The target is the FKBP-type PPIase domain of trigger factor from Frankia alni.

Target sequence: GDFVSLDLSAQADGKPIEGAEATGLSYEVGSGNLIEGLDEAIVGAADGESRTFTTELLAGDQAGQQAEVTATVRGVKEKELP

Starting nanobody, numbered sequentially along the chain: EVQLVESGGGLVQAGGSLGLSCSASGLTDDHYLYGWYRQAPGKQREFVARIFLTLDVRYADTVKGRFTISRDNAKNTVYLQMNSLKPEDTAVYYCSSTDSHGNEYWGQGTLVTVSS

Modelled complex:
Amino acid sequence: GDFVSLDLSAQADGKPIEGAEATGLSYEVGSGNLIEGLDEAIVGAADGESRTFTTELLAGDQAGQQAEVTATVRGVKEKELP
Amino acid sequence: EVQLVESGGGLVQAGGSLGLSCSASGLTDDHYLYGWYRQAPGKQREFVARIFLTLDVRYADTVKGRFTISRDNAKNTVYLQMNSLKPEDTAVYYCSSTDSHGNEYWGQGTLVTVSS
Repeated sequence: GDFVSLDLSAQADGKPIEGAEATGLSYEVGSGNLIEGLDEAIVGAADGESRTFTTELLAGDQAGQQAEVTATVRGVKEKELP
Repeated sequence: EVQLVESGGGLVQAGGSLGLSCSASGLTDDHYLYGWYRQAPGKQREFVARIFLTLDVRYADTVKGRFTISRDNAKNTVYLQMNSLKPEDTAVYYCSSTDSHGNEYWGQGTLVTVSS
């Protein structure tokens, strides 16, 4: 349940995927809301640490191809109970 | 002020096709997640489709293979192509988006009526 700020980018066949970059995206770790493989990749990542994982693209001109996604953790905020 | 405006709704016969669009304006940061939901008379609003960047799409089981979500990042516009329409697809269709802080925004909806 922690929230993190993420920077994301993706490549297919060593080439950047257009429209596949995000900066400062707030994400609840473990939610499964964005893309397959992200939660597993960022488990235990420290502030500033980058993790890379492979996933199958489901959108865009390159759907069906494998992509390498890099997620950089830019801040971790513990979920606070009321 | 963030505004989402749906268009493309109308009356169509069963088996037909209809394309919806949703234009986002007034954005103060990037919106990474766009979705379509629908609400039939007397029913709860239900998920239809959503798209994350240019990486991932997800669909409700009831529309898989018939509906396609896509987006044009340059125009902040998301589309829903609906093929092989059924009377059960009759509903008001709502566009949604989520900004980088997790705030959700909704349009006012466009009516799709599928006649038999």

All structures and binding effects here are computational predictions, with no experimental measurements behind them.

## Lysine at 55, proline at 57

In the binder's CDR2 loop, Leu55 rests against the target's Ala20 and Ile35, while Val57 touches target Leu58 and Ala59. Is mutating leucine 55 to lysine and valine 57 to proline good or bad for binding?

Very bad, by prediction. No reliable complex emerges. Lysine may bring charge into a greasy patch, and proline may distort the loop, but either could be responsible.

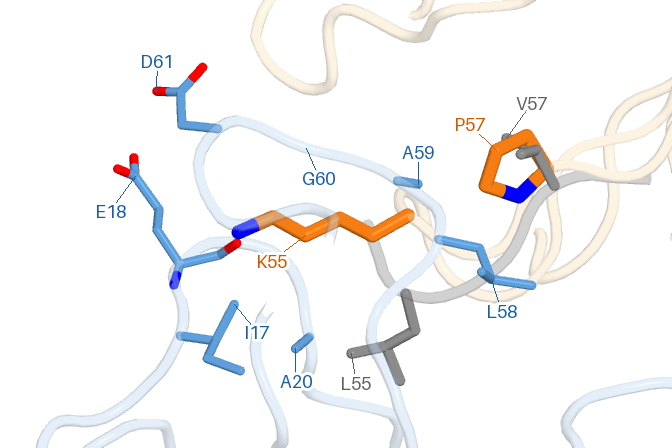
Leucine 55 to lysine and valine 57 to proline, overlaid on the earlier pose near target Ala20, Leu58 and Ala59, with old side chains gray, new ones orange and target residues blue. Throughout, dashed lines are the polar contacts of just the one model drawn; the discussion ignores those that don't recur across predictions.

## Arginine at 100

Ser100, in the binder's CDR3, hydrogen bonds backbone to backbone with target Ser26. What does serine 100 to arginine do to affinity?

It raises the predicted affinity, and this variant becomes the baseline. Arg100 keeps the backbone bond, lies along target Gly24 and Leu25, and hydrogen bonds to the backbone of Thr23. Its length probably lets it use a stretch of strand that serine cannot reach.

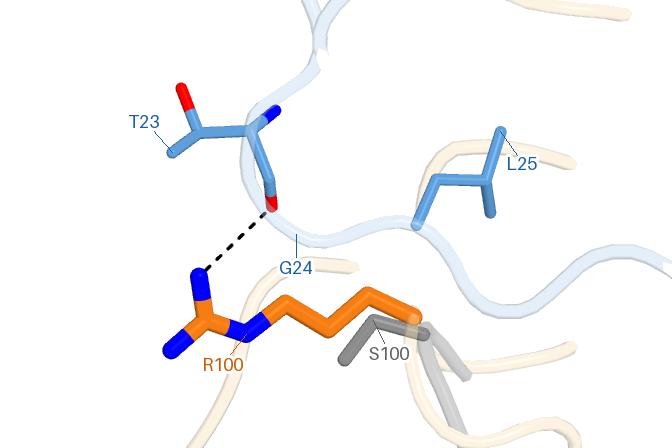
Serine 100 to arginine beside target Thr23, Gly24 and Leu25.

## Tyrosine at 55, arginine at 101

The binder's Leu55 sits on target Ala20 and Ile35, and its His101 only grazes target Ser26. Could leucine 55 to tyrosine with histidine 101 to arginine give a tighter hold?

No, the predicted hold stays similar, and the baseline stands. Tyr55 reaches target Leu57 as well, while Arg101 remains peripheral. Nearby, binder Leu53 loses touch with target Glu21 and binder Thr54 loses its backbone-to-backbone bond with Gly19, so gains and losses may cancel.

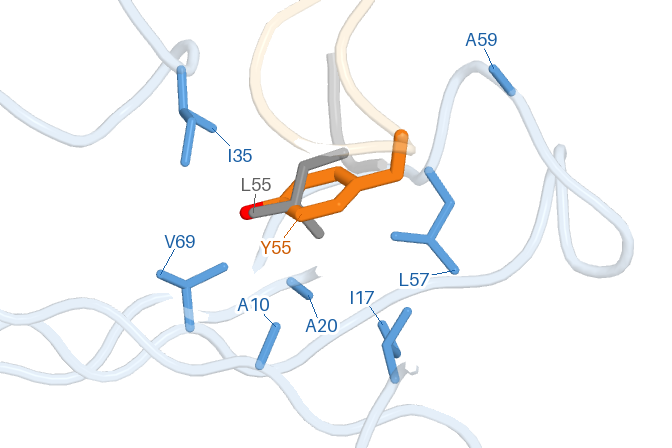
Leucine 55 to tyrosine among target Ala20, Ile35 and Leu57.

## Phenylalanine at 56

The binder's Asp56 leans on target Ile35. Does aspartate 56 to phenylalanine leave binding better or worse than the baseline?

Neither: computed binding is about equal, and the mutation is not kept. The ring adds contacts with target Thr55, Leu57 and Val69, but binder Thr54 gives up its hydrogen bonds to target Glu18 and Gly19. The extra packing seems to be paid for elsewhere in the loop.

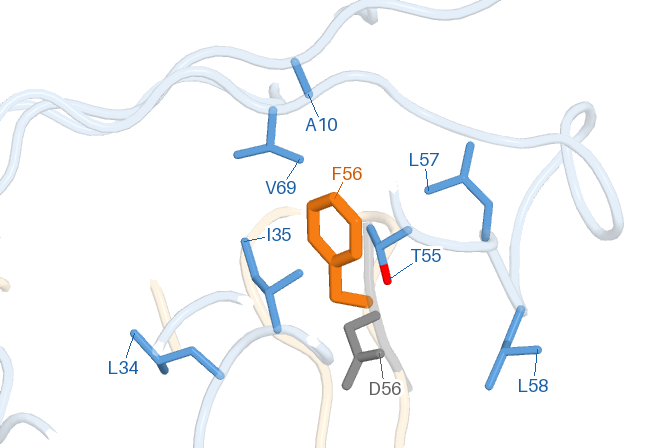
Aspartate 56 to phenylalanine near target Ile35, Thr55, Leu57 and Val69.

## Valine at 54, serine at 100

Binder Thr54 hydrogen bonds to the backbone of target Glu18 and Gly19, and Arg100 runs along target Thr23 to Ser26. Does binding go up, down or stay flat with threonine 54 to valine and arginine 100 to serine?

Down, in the model. Val54 touches target Gly19 and Ala20 but has no hydroxyl to bond with, and Ser100 retains only the backbone link to Ser26. Undoing the helpful arginine could explain the drop, leaving valine's own effect unclear.

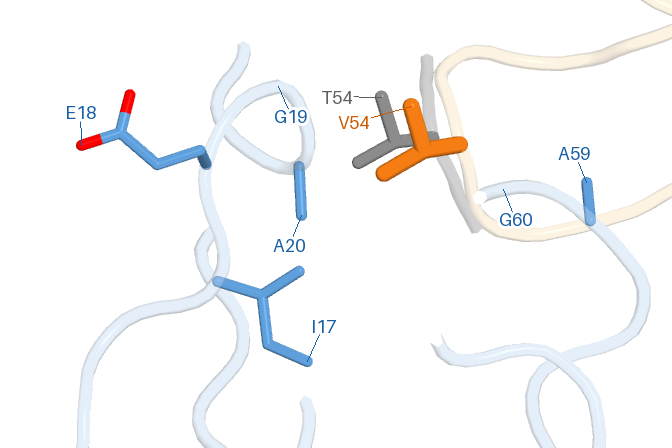
Threonine 54 to valine beside target Glu18, Gly19 and Ala20.

## Tyrosine at 53, asparagine at 56

Binder Leu53 contacts target Ala20 and Glu21, and Asp56 contacts Ile35. Is leucine 53 to tyrosine with aspartate 56 to asparagine a neutral change?

No, it is predicted to be severely detrimental, with no dependable docking arrangement. Since position 56 tolerated phenylalanine, suspicion leans toward the tyrosine, though the pair cannot be separated here.

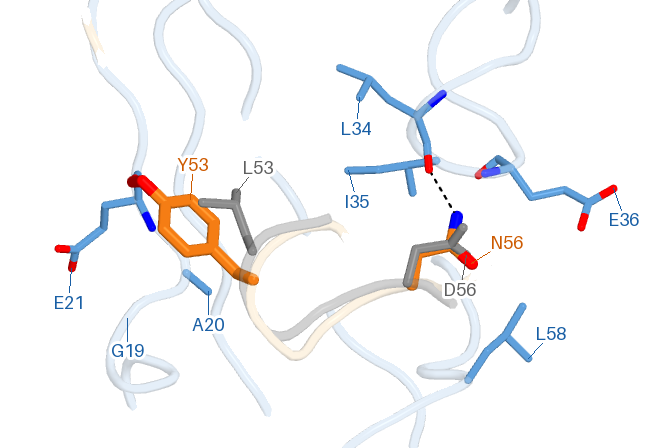
Leucine 53 to tyrosine and aspartate 56 to asparagine near target Ala20, Glu21 and Ile35.

## Phenylalanine at 33, serine at 50

The binder's Leu33, in CDR1, has no lasting target contact, while its Arg50 hydrogen bonds to the backbone of target Asn33 and Leu34. Are leucine 33 to phenylalanine and arginine 50 to serine good or bad for binding?

Bad, according to the prediction. Phe33 finds target Leu34, but Ser50 falls out of contact. Serine is probably too short to replace arginine's bonds, and the new ring does not appear to compensate.

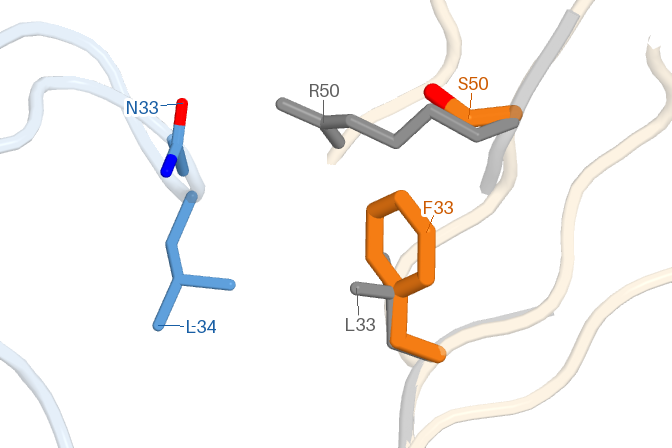
Leucine 33 to phenylalanine and arginine 50 to serine by target Asn33 and Leu34.

## Tyrosine at 53, leucine at 56

Binder Leu53 still meets target Ala20 and Glu21, and Asp56 meets Ile35. What do leucine 53 to tyrosine and aspartate 56 to leucine do to affinity?

They sharply lower the predicted affinity, and the model cannot place the binder with confidence. Tyr53 has now fared badly alongside both a polar and a greasy residue at 56, which strengthens the suspicion that it fits poorly.

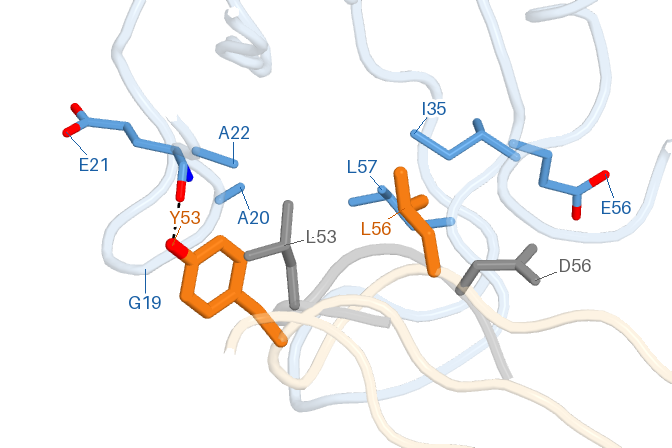
Leucine 53 to tyrosine and aspartate 56 to leucine near target Ala20, Glu21 and Ile35.

## Valine at 53, glycine at 58

Binder Arg58 touches target Asn33 and hydrogen bonds to the backbone of Gly32, while Leu53 lies against target Ala20 and Glu21. Could leucine 53 to valine with arginine 58 to glycine tighten the hold?

No, the predicted hold is far looser, with no trustworthy pose. Glycine removes the side chain that reached the target's loop, and valine changes the shape at 53. Either might unsettle CDR2.

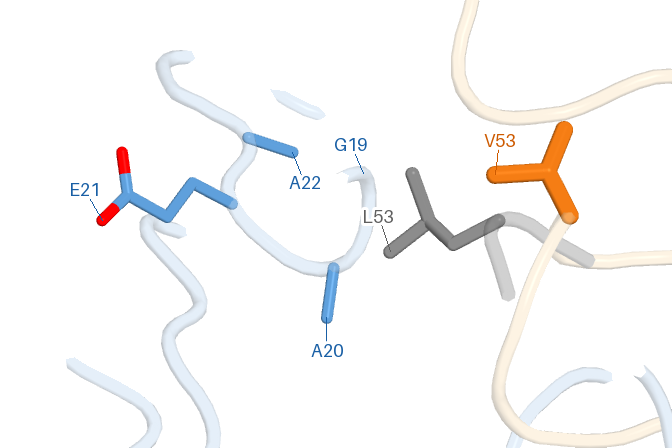
Leucine 53 to valine beside target Gly19, Ala20, Glu21 and Ala22.

## Tyrosine at 55, leucine at 57

Binder Leu55 contacts target Ala20 and Ile35, and binder Val57 contacts target Leu58. Do leucine 55 to tyrosine and valine 57 to leucine leave binding better or worse?

Better, as modelled, and both mutations join Arg100 in the baseline. Tyr55 spreads across the target's Ala10, Ala20, Ile35, Leu57 and Val69 and hydrogen bonds to the Ala20 backbone. The binder's new Leu57 covers target Leu58 and Ala59, and its Thr54 gains backbone bonds to both, while Leu53 eases away.

Tyrosine suits a greasy patch with exposed backbone at its edge. It brought no gain when paired with Arg101, though, so the leucine may help the loop settle around it.

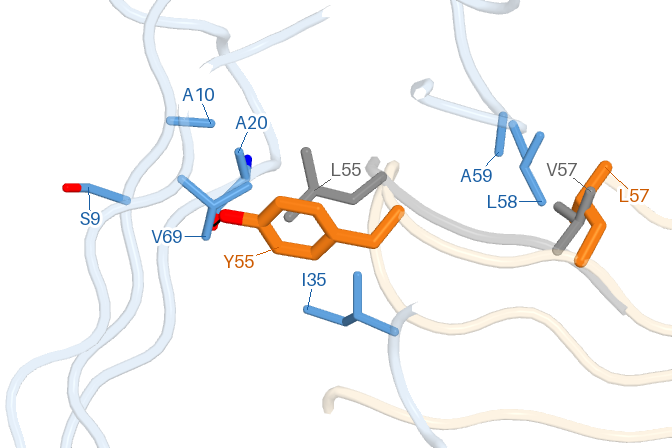
Leucine 55 to tyrosine and valine 57 to leucine against target Ala10, Ala20, Ile35, Leu58, Ala59 and Val69.

## Tyrosine at 52, leucine at 58

Binder Phe52 nestles among the target's Leu8, Leu25, Leu34 and Ile35, and Arg58 rests on target Asn33. Is binding up, down or flat with phenylalanine 52 to tyrosine and arginine 58 to leucine?

Far down in the prediction, with no convincing complex. A hydroxyl could be costly to bury among such oily residues, and leucine cannot offer arginine's polar tip. The blame may be shared.

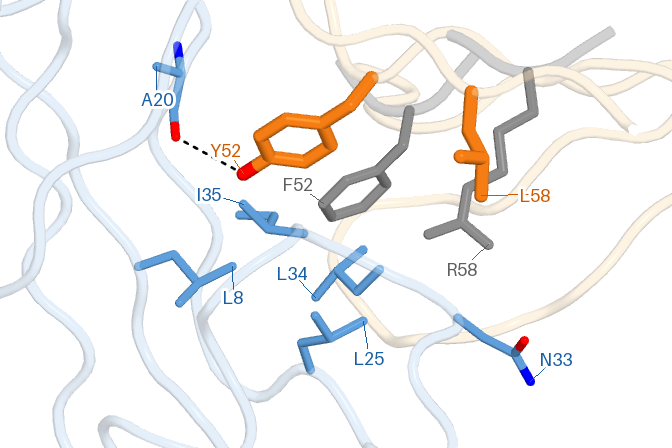
Phenylalanine 52 to tyrosine and arginine 58 to leucine near target Leu8, Leu25, Asn33, Leu34 and Ile35.

## Isoleucine at 53

In this baseline, binder Leu53 only brushes target Gly19 to Ala22 and Ala59. Is leucine 53 to isoleucine neutral?

No, it is computed to be strongly detrimental, and no credible pose remains. Such faint contacts don't explain the loss. Isoleucine branches closer to the backbone, which might disturb the shape of CDR2.

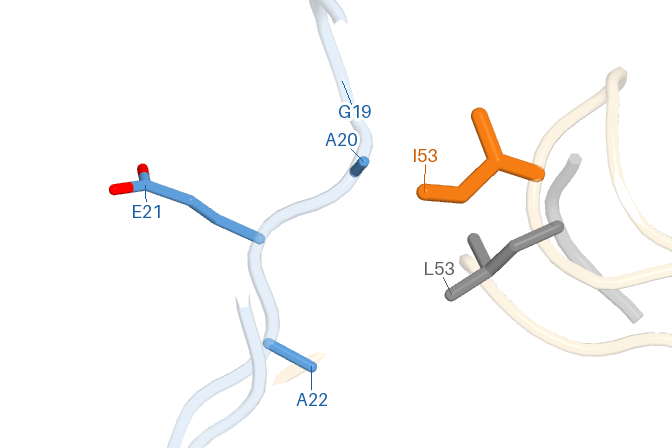
Leucine 53 to isoleucine alongside target Gly19 to Ala22.

## Valine at 50, methionine at 58

Binder Arg50 hydrogen bonds to the backbone of target Asn33, and Arg58 lies against that same residue. Are arginine 50 to valine and arginine 58 to methionine good or bad for binding?

The prediction is very bad, with the binder's placement left uncertain. Neither new side chain can donate a hydrogen bond, which probably matters opposite this loop's exposed backbone.

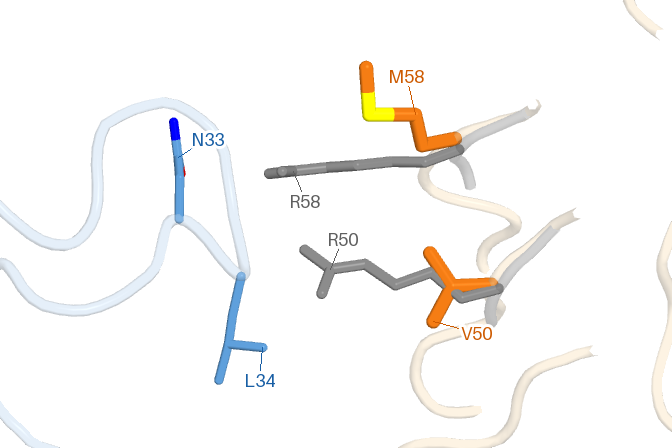
Arginine 50 to valine and arginine 58 to methionine, overlaid on the earlier pose by target Asn33 and Leu34.

## Glutamine at 32

Tyr32, in the binder's CDR1, lies on target Ala22 and Leu25 and hydrogen bonds to the Thr23 backbone. What does tyrosine 32 to glutamine do to affinity?

It lowers predicted affinity drastically, leaving no reliable pose. Glutamine can form hydrogen bonds, but it lacks the flat, rigid ring that probably seats this position on the strand.

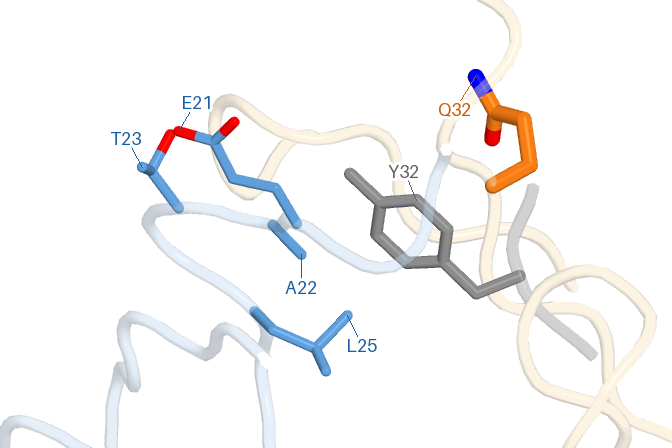
Tyrosine 32 to glutamine beside target Ala22, Thr23 and Leu25.

## Histidine at 32, glycine at 54

Binder Tyr32 contacts target Ala22, Thr23 and Leu25, while Thr54 makes backbone bonds with target Gly19, Leu58 and Ala59. Could tyrosine 32 to histidine with threonine 54 to glycine give a tighter hold?

No, the modelled hold is much looser, and no clear complex forms. Histidine's ring is smaller and more polar, and glycine may make CDR2 too flexible. Their effects cannot be told apart.

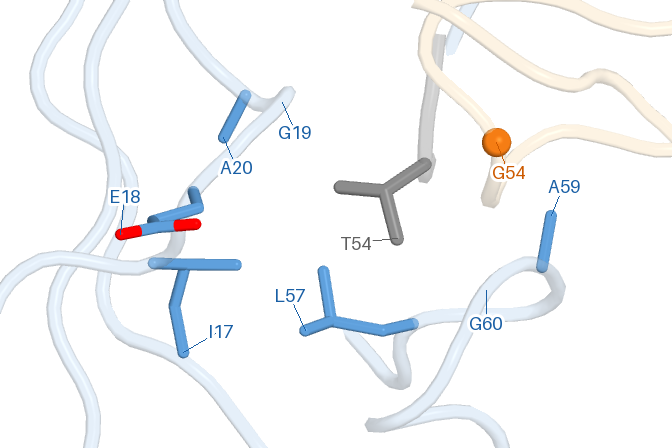
Threonine 54 to glycine, overlaid on the earlier pose near target Gly19, Ala20 and Ala59.

## Lysine at 32, leucine at 100

Binder Tyr32 and Arg100 both touch target Leu25 and hydrogen bond to the Thr23 backbone. Do tyrosine 32 to lysine and arginine 100 to leucine leave binding better or worse?

Far worse, by prediction, without a dependable pose. Removing the ring and arginine's polar tip together likely weakens the binder's whole grip on this strand.

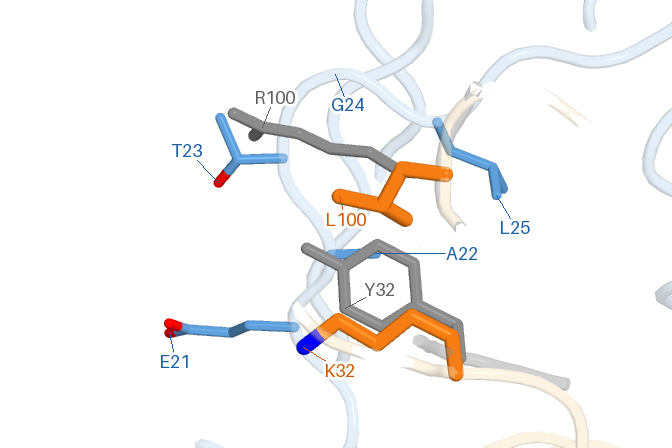
Tyrosine 32 to lysine and arginine 100 to leucine along target Ala22 to Leu25.

## Asparagine at 54, tyrosine at 57

Binder Thr54 fits against the target's Gly19, Ala20 and Leu57, and the binder's own Leu57 covers target Leu58 and Ala59. Is binding up, down or flat with threonine 54 to asparagine and leucine 57 to tyrosine?

Steeply down in the model, which finds no confident placement. Asparagine may suit the snug space poorly, or tyrosine may be too bulky for the target's loop.

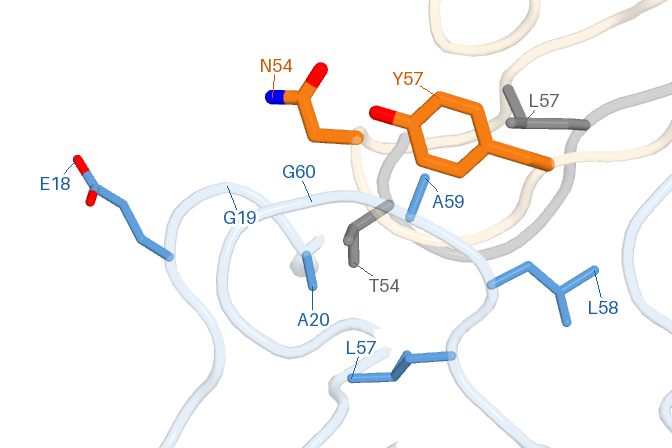
Threonine 54 to asparagine and leucine 57 to tyrosine near target Gly19, Ala20, Leu58 and Ala59.

## Valine at 54, arginine at 101

Binder Thr54 touches target Gly19, Ala20 and Leu57 and bonds to the backbone of Gly19, Leu58 and Ala59. His101 skims target Ser26. Is threonine 54 to valine with histidine 101 to arginine a neutral change?

No, it is predicted to be beneficial, and both mutations enter the baseline. Val54 keeps the packing on Gly19 and Ala20 and the backbone bonds to Leu58 and Ala59, while Arg101 hardly meets the target. Some hydrogen bonds disappear, so contacts don't explain the gain.

Valine keeps threonine's shape and may be easier to bury. Its earlier setback came with the loss of Arg100 and a different CDR2, and neither mutation here was tested alone.

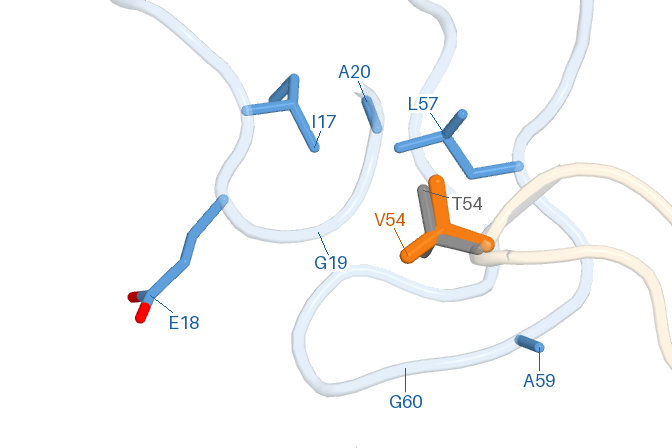
Threonine 54 to valine between target Gly19, Ala20 and Ala59.

## Serine at 32, isoleucine at 53

Binder Tyr32 holds target Ala22, Thr23 and Leu25, while Leu53 lightly skirts target Gly19 to Ala22. Are tyrosine 32 to serine and leucine 53 to isoleucine good or bad for binding?

Very bad, as computed, so the baseline stays. Ile53 does settle against target Ala20, but Ser32 merely grazes Ala22. Losing the ring and its hydrogen bond probably hurts, and isoleucine has already done badly on its own.

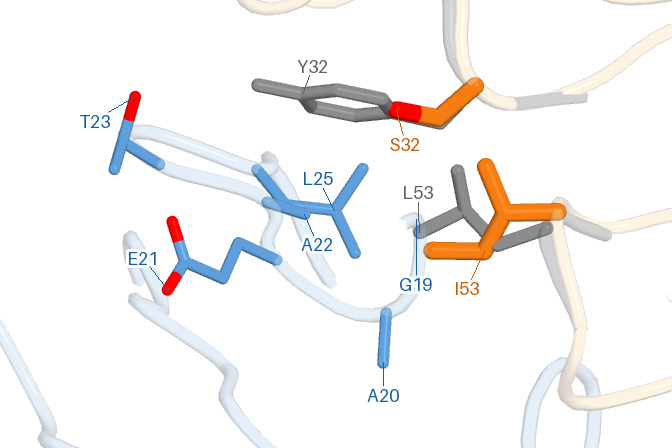
Tyrosine 32 to serine and leucine 53 to isoleucine near target Ala20, Ala22, Thr23 and Leu25.

## What this target wants

The best design carries threonine 54 to valine, leucine 55 to tyrosine, valine 57 to leucine, serine 100 to arginine and histidine 101 to arginine. It is predicted to bind far better than the starting nanobody, with moderate confidence in the interface.

Final sequence: EVQLVESGGGLVQAGGSLGLSCSASGLTDDHYLYGWYRQAPGKQREFVARIFLVYDLRYADTVKGRFTISRDNAKNTVYLQMNSLKPEDTAVYYCSSTDRRGNEYWGQGTLVTVSS

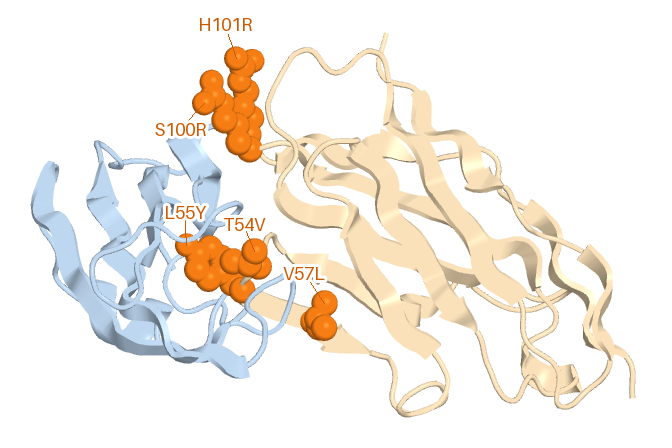
The final complex, with the target pale blue, the binder pale orange and the changed side chains as orange spheres.

The predictions favor a hydrophobic core supplied by CDR2. The binder's Phe52 fits among target Leu8, Leu25, Leu34 and Ile35, and its Tyr55 spans the patch from target Ala10 to Val69. A small branched residue at binder position 54 and leucine at 57 complete the fit against the target's loops.

Around that core, they favor side chains that reach exposed target backbone: Tyr32 and Arg100 at target Thr23, and Arg50 and Arg58 at target Gly32 and Asn33. The binder's Arg101 is carried along without a clear role of its own.

The predictions argue against replacing the binder's Tyr32, or its Leu53, despite that leucine's slight contact. Evidence from paired mutations also cautions against stripping the arginines at 50, 58 and 100, adding a hydroxyl at 52 or a charge at 55, and putting glycine or proline into CDR2. Extra packing does not guarantee a predicted gain when neighboring hydrogen bonds are lost to make room for it.